A nanobody against a ComF family protein, one mutant at a time

The starting design was a 125-residue nanobody that the model could not place with confidence on its target, a ComF family protein from Sporomusaceae (possibly just one domain of it). The consequences of each mutation were judged from how a structure predictor rated the interface, so all structures and outcomes here were computed, not measured.

Target sequence: MLGTLVKACLDLVYPPKCPGCGKAVAEHGQWCPLCLGPVLSLKALSPALHRLKHLAGCFIVCQYSGAVRHLLQDIKFHGEDNKQAALAWLLTQAAGTVRFAGIDAVVPVPLHPKRRRERGYNQTELLFSSWSRKQGFLWLPDVLIRERETLPQWELPSNERRKNIRGAFRVQKSNLIQGKRILLVDDIFTTGATMDECAKTLLAVGAEKVEGLALASSSRG

Starting nanobody: DVQLVESGGGLVQPGGSLRLSCAASGRTFSTPFMGWFRQAPGKAREFVVAIFNNGSTQDAVSLEGRFTISRDNAKNTVYLQINSLRPEDTAVYYCASIPEVVFSEFWSYKYWQYWGQGTLVTVSS

Predicted complex (target, then binder):
């Protein structure tokens, strides 16, 4: 009773607002139609232009700018439910537009060990786990392991990122990967070095094909 | 089945502009990907630009943003606006559609299912 009354009062003071423009929306985490169109910037990144040797391609949902960039930067633990919901909602809208036919399982890129220690969780897992299960995909969060502590990719120029991440990953439970078409997911695509090395590792244990999906990209197509 | 009919090709001067149209019939305009390819004499068919059913677009980076796709769902038509035309843009331009795709196949013309007959664009030197 008291919690319900407090929630009702908070909603009157803090009504659900669009993350893009601040206009009222029906539920926390929803985007208004006017902001959704420009934010939902679907792209298929060219493997050749991004020097992807193993990843078959990468589908991008949003530009890494504006409200999306701020939401991705501001993720906190329990106080970030609306922010995670807003980003996850964009994934749901993308799934209504592009079919992921033939995918057997979804595997998240492991978080850099420094970030994992600081945060206590992998935001990629939080963003993609519920979506993957709702799509009917097998969700495999424990298969791809980051074995080597490397410099953070964002601290390096693009030309050094591939050397930094080389050999950093291992597959455990490889029987879950063999013969499968894998959707490799990450929150942000930059040069693709991390995702391409993950794809190499998955292919080495017998994945049939590895395709990428990222929520946002700082790269042009 | 889907039928695609291109129009709007012709002779233009370098630096000029041209707008191509692609009228779709036989299926709803709900296919996820509509796009334009081109084939210059003696060359392979190459990707130019595509548009998703939600209006998002993807172009070939090598074309430097000179090619813009748009769609009119009420007319079941996609358009290709070509600006700052160059002699190397001389080609037959094809409208294409793929109703269901594994997105890694997007760039290869071999995986696109429906094709128009093409419309010739000639840029005089």
């Amino acid at each position: 009773m008291l919690g319900t009354l407090v929630k009702a009062c908070l909603d009157l003071v803090y009504p659900p607002k669009c993350p893009g423009c601040g206009k009222a929306v029906a539920e926390h985490g929803q985007w208004c139609p006017l902001c959704l169109g420009p934010v939902l910037s679907l792209k298929a990144l060219s493997p050749a232009l991004h020097r992807l040797k193993h990843l078959a391609g990468c589908f991008i949902v949003c530009q890494y700018s504006g409200a999306v960039r701020h939401l991705l930067q501001d993720i906190k633990f329990h106080g970030e439910d609306n922010k995670q919901a807003a980003l996850a909602w964009l994934l749901t809208q993308a799934a209504g537009t592009v079919r992921f036919a033939g995918i057997d399982a979804v595997v998240p890129v492991p978080l850099h060990p420094k970030r994992r220690r600081e945060r206590g969780y992998n935001q990629t897992e939080l963003l993609f786990s519920s979506w993957s299960r709702k799509q009917g995909f097998l969700w495999l969060p424990d298969v791809l392991i980051r074995e080597r502590e490397t410099l953070p990719q964002w601290e390096l120029p693009s030309n050094e990122r591939r050397k930094n991440i080389r050999g950093a990953f291992r597959v455990q439970k490889s029987n879950l990967i063999q013969g499968k078409r894998i959707l490799l997911v990450d929150d942000i695509f930059t040069t693709g070095a991390t995702m391409d090395e993950c794809a190499k590792t998955l292919l080495a244990v017998g994945a049939e094909k590895v395709e990428g999906l990222a929520l946002a990209s700082s790269s042009r197509g | 089945d889907v039928q695609l009919v291109e129009s709007g090709g012709g002779l233009v001067q370098p630096g000029g502009s041209l707008r191509l149209s692609c009228a779709a019939s036989g299926r709803t305009f709900s296919t996820p990907f509509m796009g334009w390819f081109r084939q210059a004499p003696g060359k392979a068919r190459e990707f130019v630009v595509a548009i998703f059913n939600n209006g998002s677009t993807q172009d070939a980076v090598s074309l430097e943003g000179r090619f813009t796709i748009s769609r009119d769902n009420a007319k079941n038509t996609v358009y290709l606006q070509i600006n700052s035309l160059r002699p190397e843009d001389t080609a037959v331009y094809y409208c294409a559609s793929i109703p269901e795709v594994v997105f890694s196949e997007f760039w290869s013309y071999k995986y696109w299912q429906y094709w128009g007959q093409g419309t010739l664009v000639t840029v005089s030197s």

Residues are numbered sequentially along each chain, without an antibody numbering scheme. Each mutant was made from, and compared with, the working design, meaning the best one so far.

V102I, in the nanobody's CDR3 loop, was predicted to be harmless but no help. Isoleucine added one carbon to an already hydrophobic side chain, and the binding site remained undefined.

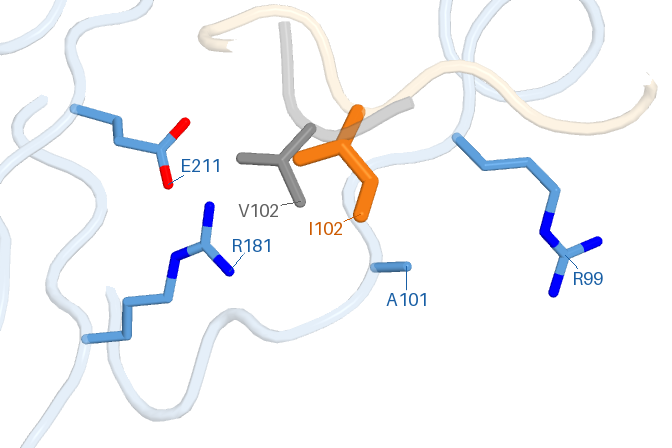
V102I near target R99, A101, R181 and E211, with the old side chain gray, the new one orange and target residues blue. These views use one predicted model apiece and draw its polar contacts as dashes; only those that persist from model to model count as bonds in the text.

T57V+D59K, in CDR2, was inferior by the score. It removed a hydroxyl and reversed a charge, but neither design had a reliable placement from which to read a cause.

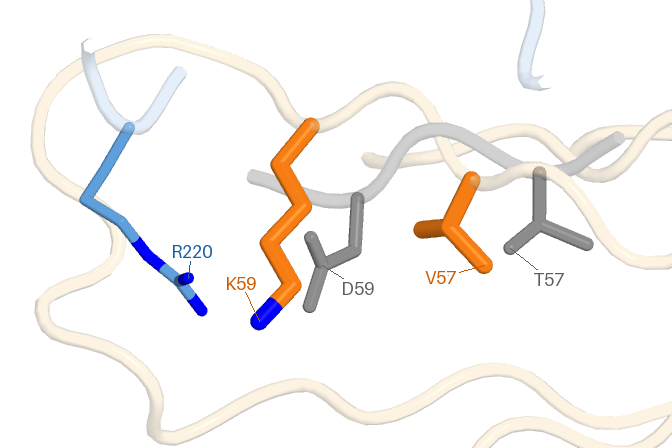
T57V+D59K near target R220.

F106W, in CDR3, made binding less likely, by the model. The aromatic ring grew larger and gained a hydrogen-bond donor, with no dependable contacts to explain the decline.

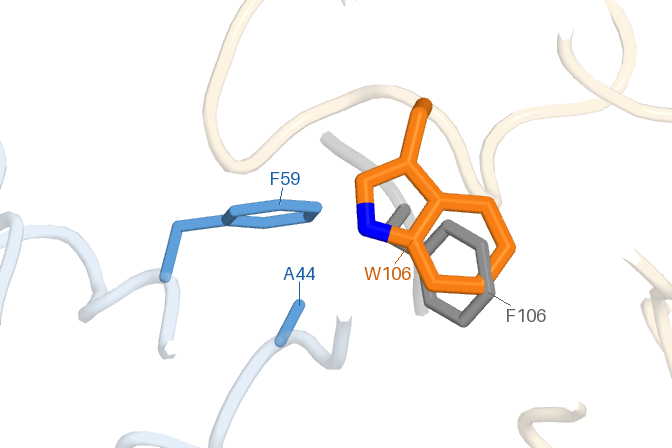
F106W near target A44 and F59.

P32G+S56A, spanning CDR1 and CDR2, was predicted to be harmful. One mutation loosened the backbone and the other deleted a hydroxyl. The nanobody still had no settled position, and the starting sequence stayed in place.

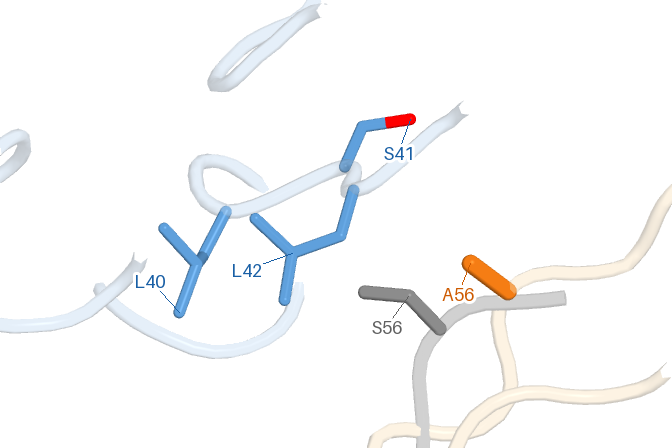
S56A near target L40, S41 and L42.

With I98T+F103V+Q113E, all in CDR3, the modelled interface improved greatly, and this became the working design. A definite pose emerged. The new V103 nestled against target G57, C58, F100 and E211, and its backbone hydrogen-bonded to E211. Neither T98 nor E113 touched the target consistently. A compact valine may have fitted where phenylalanine could not, although the other two mutations could have helped by shaping the loop, and none was tested alone.

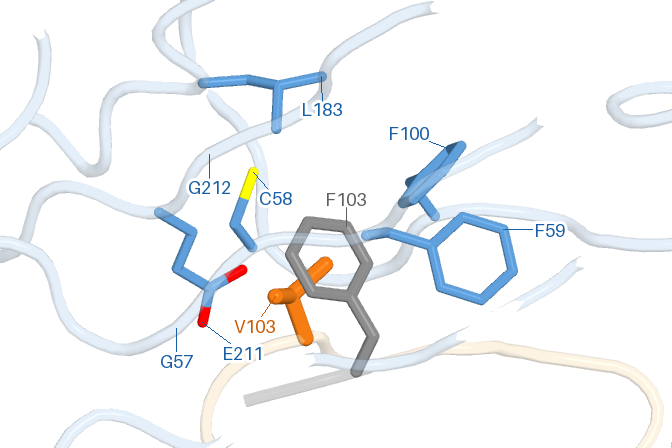
F103V among target G57, C58, F59, F100, L183, E211 and G212.

S56P+V101L+V103K, in CDR2 and CDR3, was far less likely to bind, by the model, and the pose dissolved. S56 had hydrogen-bonded to the backbone of target L40 and L42. V101 had rested against target F59, V98 and F100 while pairing its backbone with target R99 and A101. Proline lacks serine's hydroxyl, leucine branches differently from valine, and lysine brought a charge to the largely nonpolar site of V103. Any of these could have been responsible.

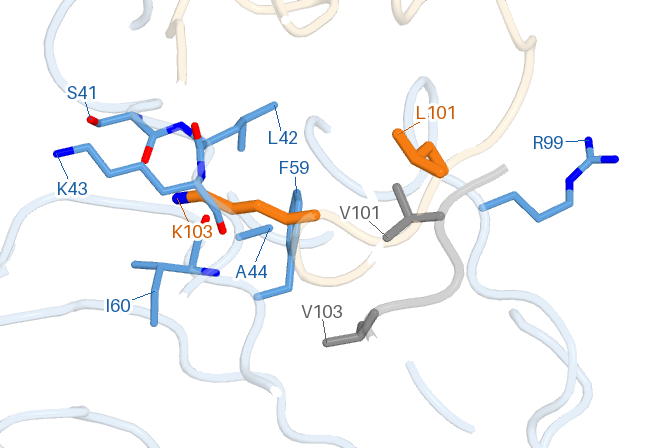
V103K and V101L laid onto the earlier pose, with target residues including L42, A44, F59 and R99.

V101Y+V103Y, in CDR3, was also far inferior by the score. Both valines had lain against the hydrophobic patch around target F100, and with tyrosines there the model could no longer dock the nanobody reliably. This suggested too little room for a large ring in at least one position.

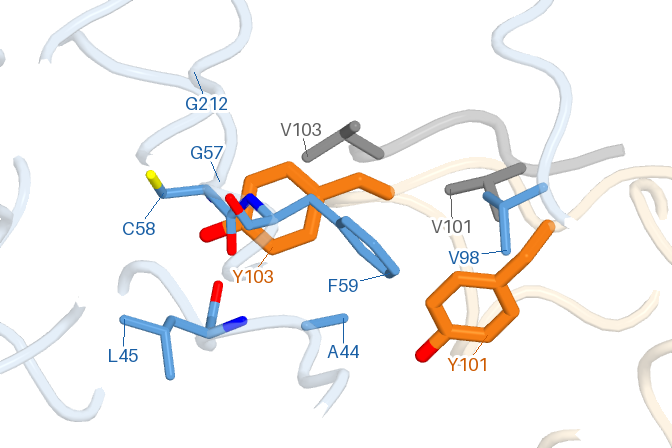
V103Y and V101Y laid onto the earlier pose, with target residues including G57, C58, F59 and V98.

Under S56T+F106Y, in CDR2 and CDR3, the modelled interface deteriorated sharply and the placement became uncertain. Threonine added a methyl beside the target's L40 to L42 loop, while tyrosine added a hydroxyl to a ring that had leaned on target A44. Both looked conservative, and their effects could not be separated.

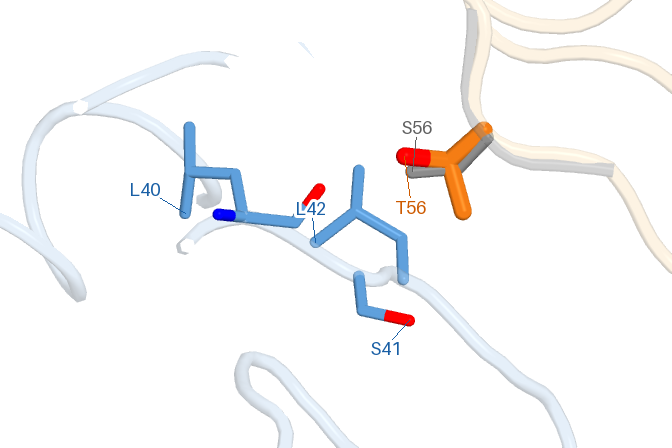
S56T laid onto the earlier pose, beside target L40, S41 and L42.

N54D+S104Y+F106G, again in CDR2 and CDR3, was predicted to be very harmful, leaving no trustworthy pose. N54 had hydrogen-bonded to the backbone of target L40, a bond aspartate could not keep if it required a donor. S104 had hydrogen-bonded to target K209 and E211, in a space probably too small for tyrosine. Glycine removed the ring that covered target A44. There were thus three plausible causes.

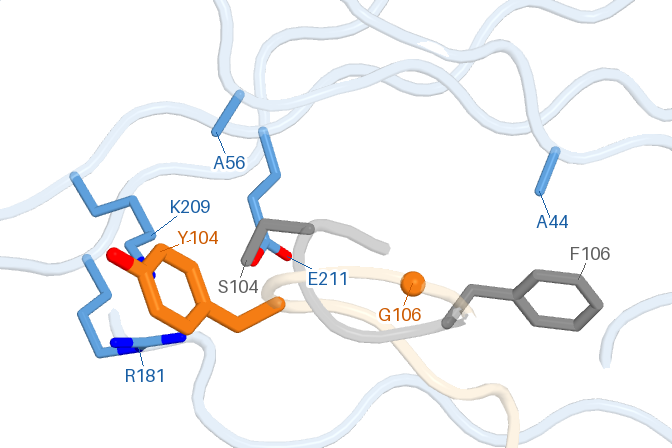
S104Y and F106G laid onto the earlier pose, with target A44, A56, R181, K209 and E211.

Q58K, in CDR2, made binding much less likely, by the model. Glutamine had formed a hydrogen bond with the backbone of target A44, on a strand, and with lysine the pose was lost. A neutral amide can both donate and accept hydrogen bonds, whereas lysine only donates, and its charge may have been unwelcome beside target K43.

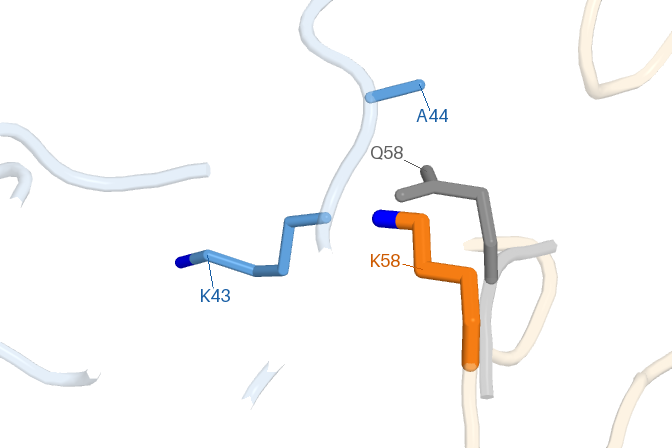
Q58K beside target K43 and A44.

V102D, in CDR3, was far inferior by the score. The valine had only grazed target A101, R181 and E211, yet aspartate left the nanobody without a clear site. Those slight contacts did not account for so large an effect, though a negative charge near target E211, or a disturbed loop shape, might have.

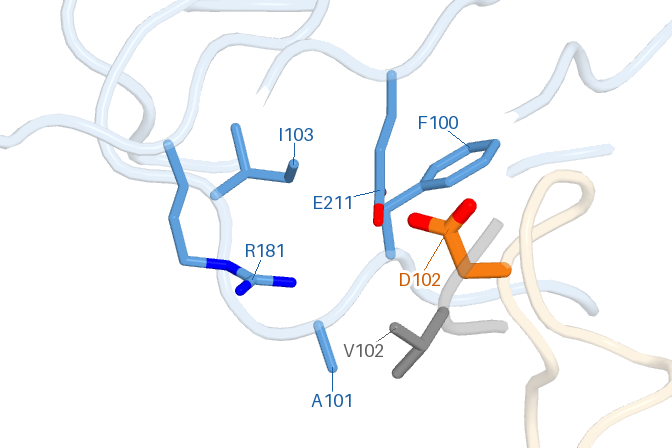
V102D laid onto the earlier pose, with target F100, A101, I103, R181 and E211.

N54S+E100L+F106G, across CDR2 and CDR3, caused a steep deterioration in the modelled interface, and the pose vanished. Serine shortened the side chain that had reached the backbone of target L40, leucine replaced an acid lying against target R99 and A101, and the ring over target A44 was again removed.

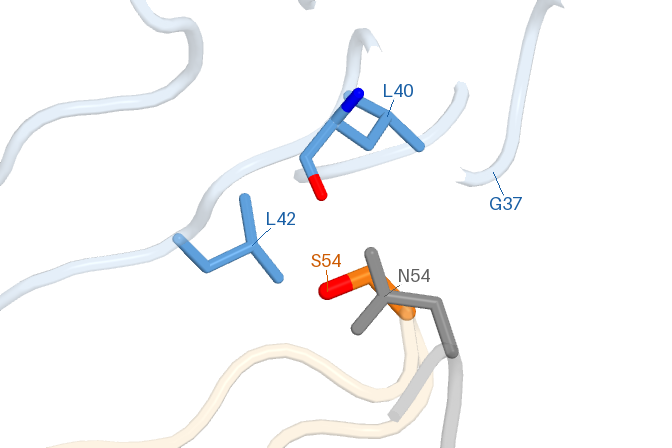
N54S laid onto the earlier pose, near target G37, L40 and L42.

F106G alone was predicted to be very harmful. Deleting the CDR3 ring that met target A44 was enough to undo the pose, perhaps through both lost hydrophobic contact and a floppier loop. The two earlier mutants containing F106G therefore said little about their other mutations.

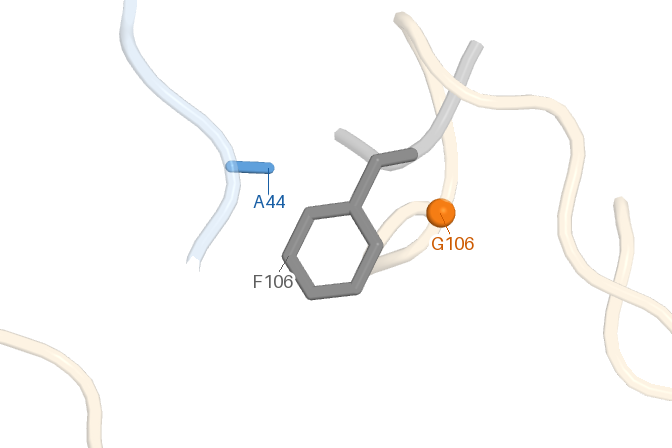
F106G beside target A44.

S104T, in CDR3, was much less likely to bind, by the model. Serine had tucked against target A56 and E211, hydrogen-bonding to K209 and E211. Threonine kept the hydroxyl, yet no reliable pose survived. The site seemingly had no room for even an extra methyl, which was consistent with the result for the mutant carrying tyrosine there.

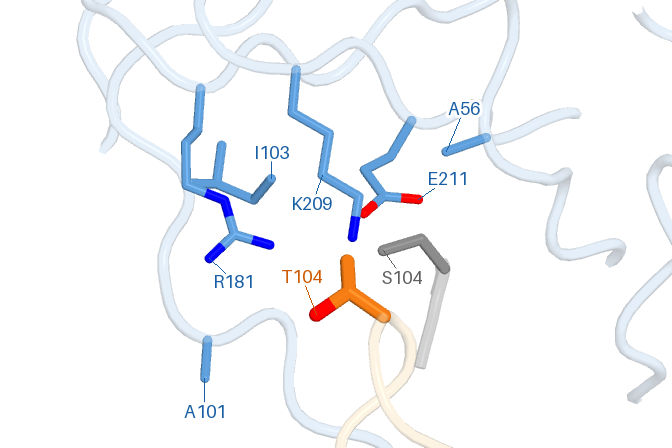
S104T among target residues including A56, R181, K209 and E211.

S56V+W107F, in CDR2 and CDR3, was superior by the score and became the working design. V56 gave up serine's hydrogen bonds and touched only target S41, so those bonds were dispensable in this combination. F107 kept tryptophan's contacts with target A44 and S46 and added L45.

Elsewhere, nanobody F33 reached target L42, nanobody F106 reached target F59, and nanobody E100 formed a salt bridge with target R99. Nanobody F52 lost touch with target F59, and V103 lost its backbone bond to target E211. The smaller ring may have let the nanobody settle more snugly, but neither mutation could be credited alone.

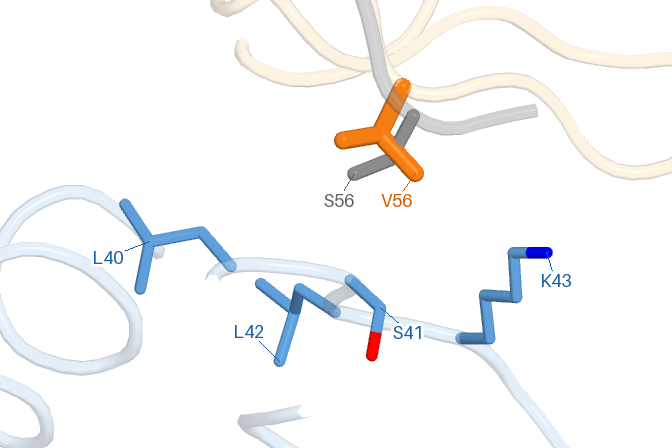
S56V beside target L40, S41, L42 and K43.

E100G, in CDR3, was predicted to be helpful and was carried forward. Glutamate had lain against target R99 and A101 and formed a salt bridge with R99, whereas glycine merely brushed target V98 and R99. However, nanobody E113 took over the salt bridge, and F33 gained a contact with target V98. Removing the side chain probably made room or eased the loop's turn, while another acid satisfied the arginine.

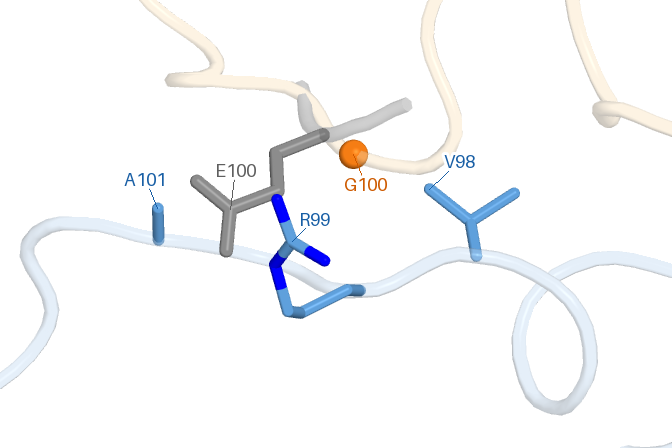
E100G near target V98, R99 and A101.

V102I, now made in this working design, was inferior by the score and was dropped. Isoleucine touched target A101 just as valine had, but the neighboring nanobody V101 lost contact with target V98. The extra bulk may have nudged CDR3, a cost that would have been hidden in the starting design, which had no pose to disturb.

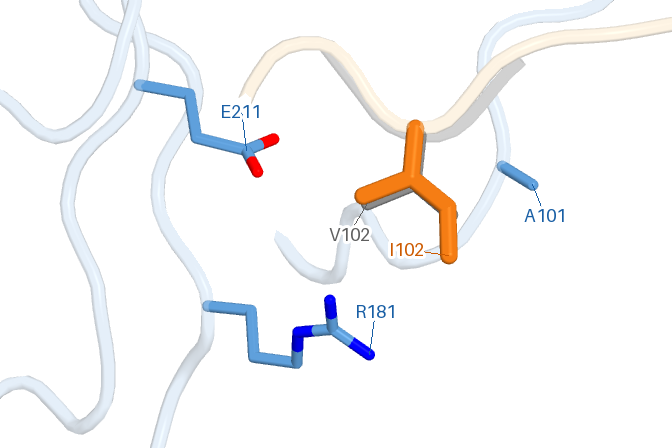
V102I near target A101, R181 and E211.

The best design overall carried S56V+I98T+E100G+F103V+W107F+Q113E. By the model it was far more likely to bind than the start, although its interface was predicted with only moderate confidence.

Final nanobody: DVQLVESGGGLVQPGGSLRLSCAASGRTFSTPFMGWFRQAPGKAREFVVAIFNNGVTQDAVSLEGRFTISRDNAKNTVYLQINSLRPEDTAVYYCASTPGVVVSEFFSYKYWEYWGQGTLVTVSS

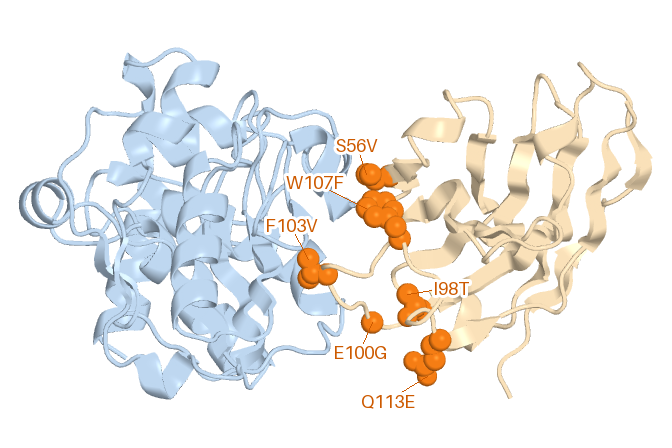
The final complex, with the target pale blue, the nanobody pale orange and side chains that differ from the start as orange spheres.

The predictions favored a binder that laid compact hydrophobic side chains, nanobody V101 and V103, on the patch around target F59 and F100, with the backbone of P99 and V101 hydrogen-bonded to the target loop at R99 and A101. Nanobody F33, F52, F106 and F107 covered the adjoining surface, including target L42, A44 and F59. Polar anchors completed the interface: Q58 to the target A44 backbone, a small serine at 104 to target K209 and E211, and the acids E105 and E113 to target K209 and R99, respectively. Glycine was preferred to glutamate at nanobody position 100, and valine was the best residue tried at 102.

The predictions argued against lysine at nanobody position 58, a charge or added bulk at 102, enlarging S104 and stripping the ring from F106. Larger or charged residues at 101 and 103 also looked unfavorable, though they were tested only in combination.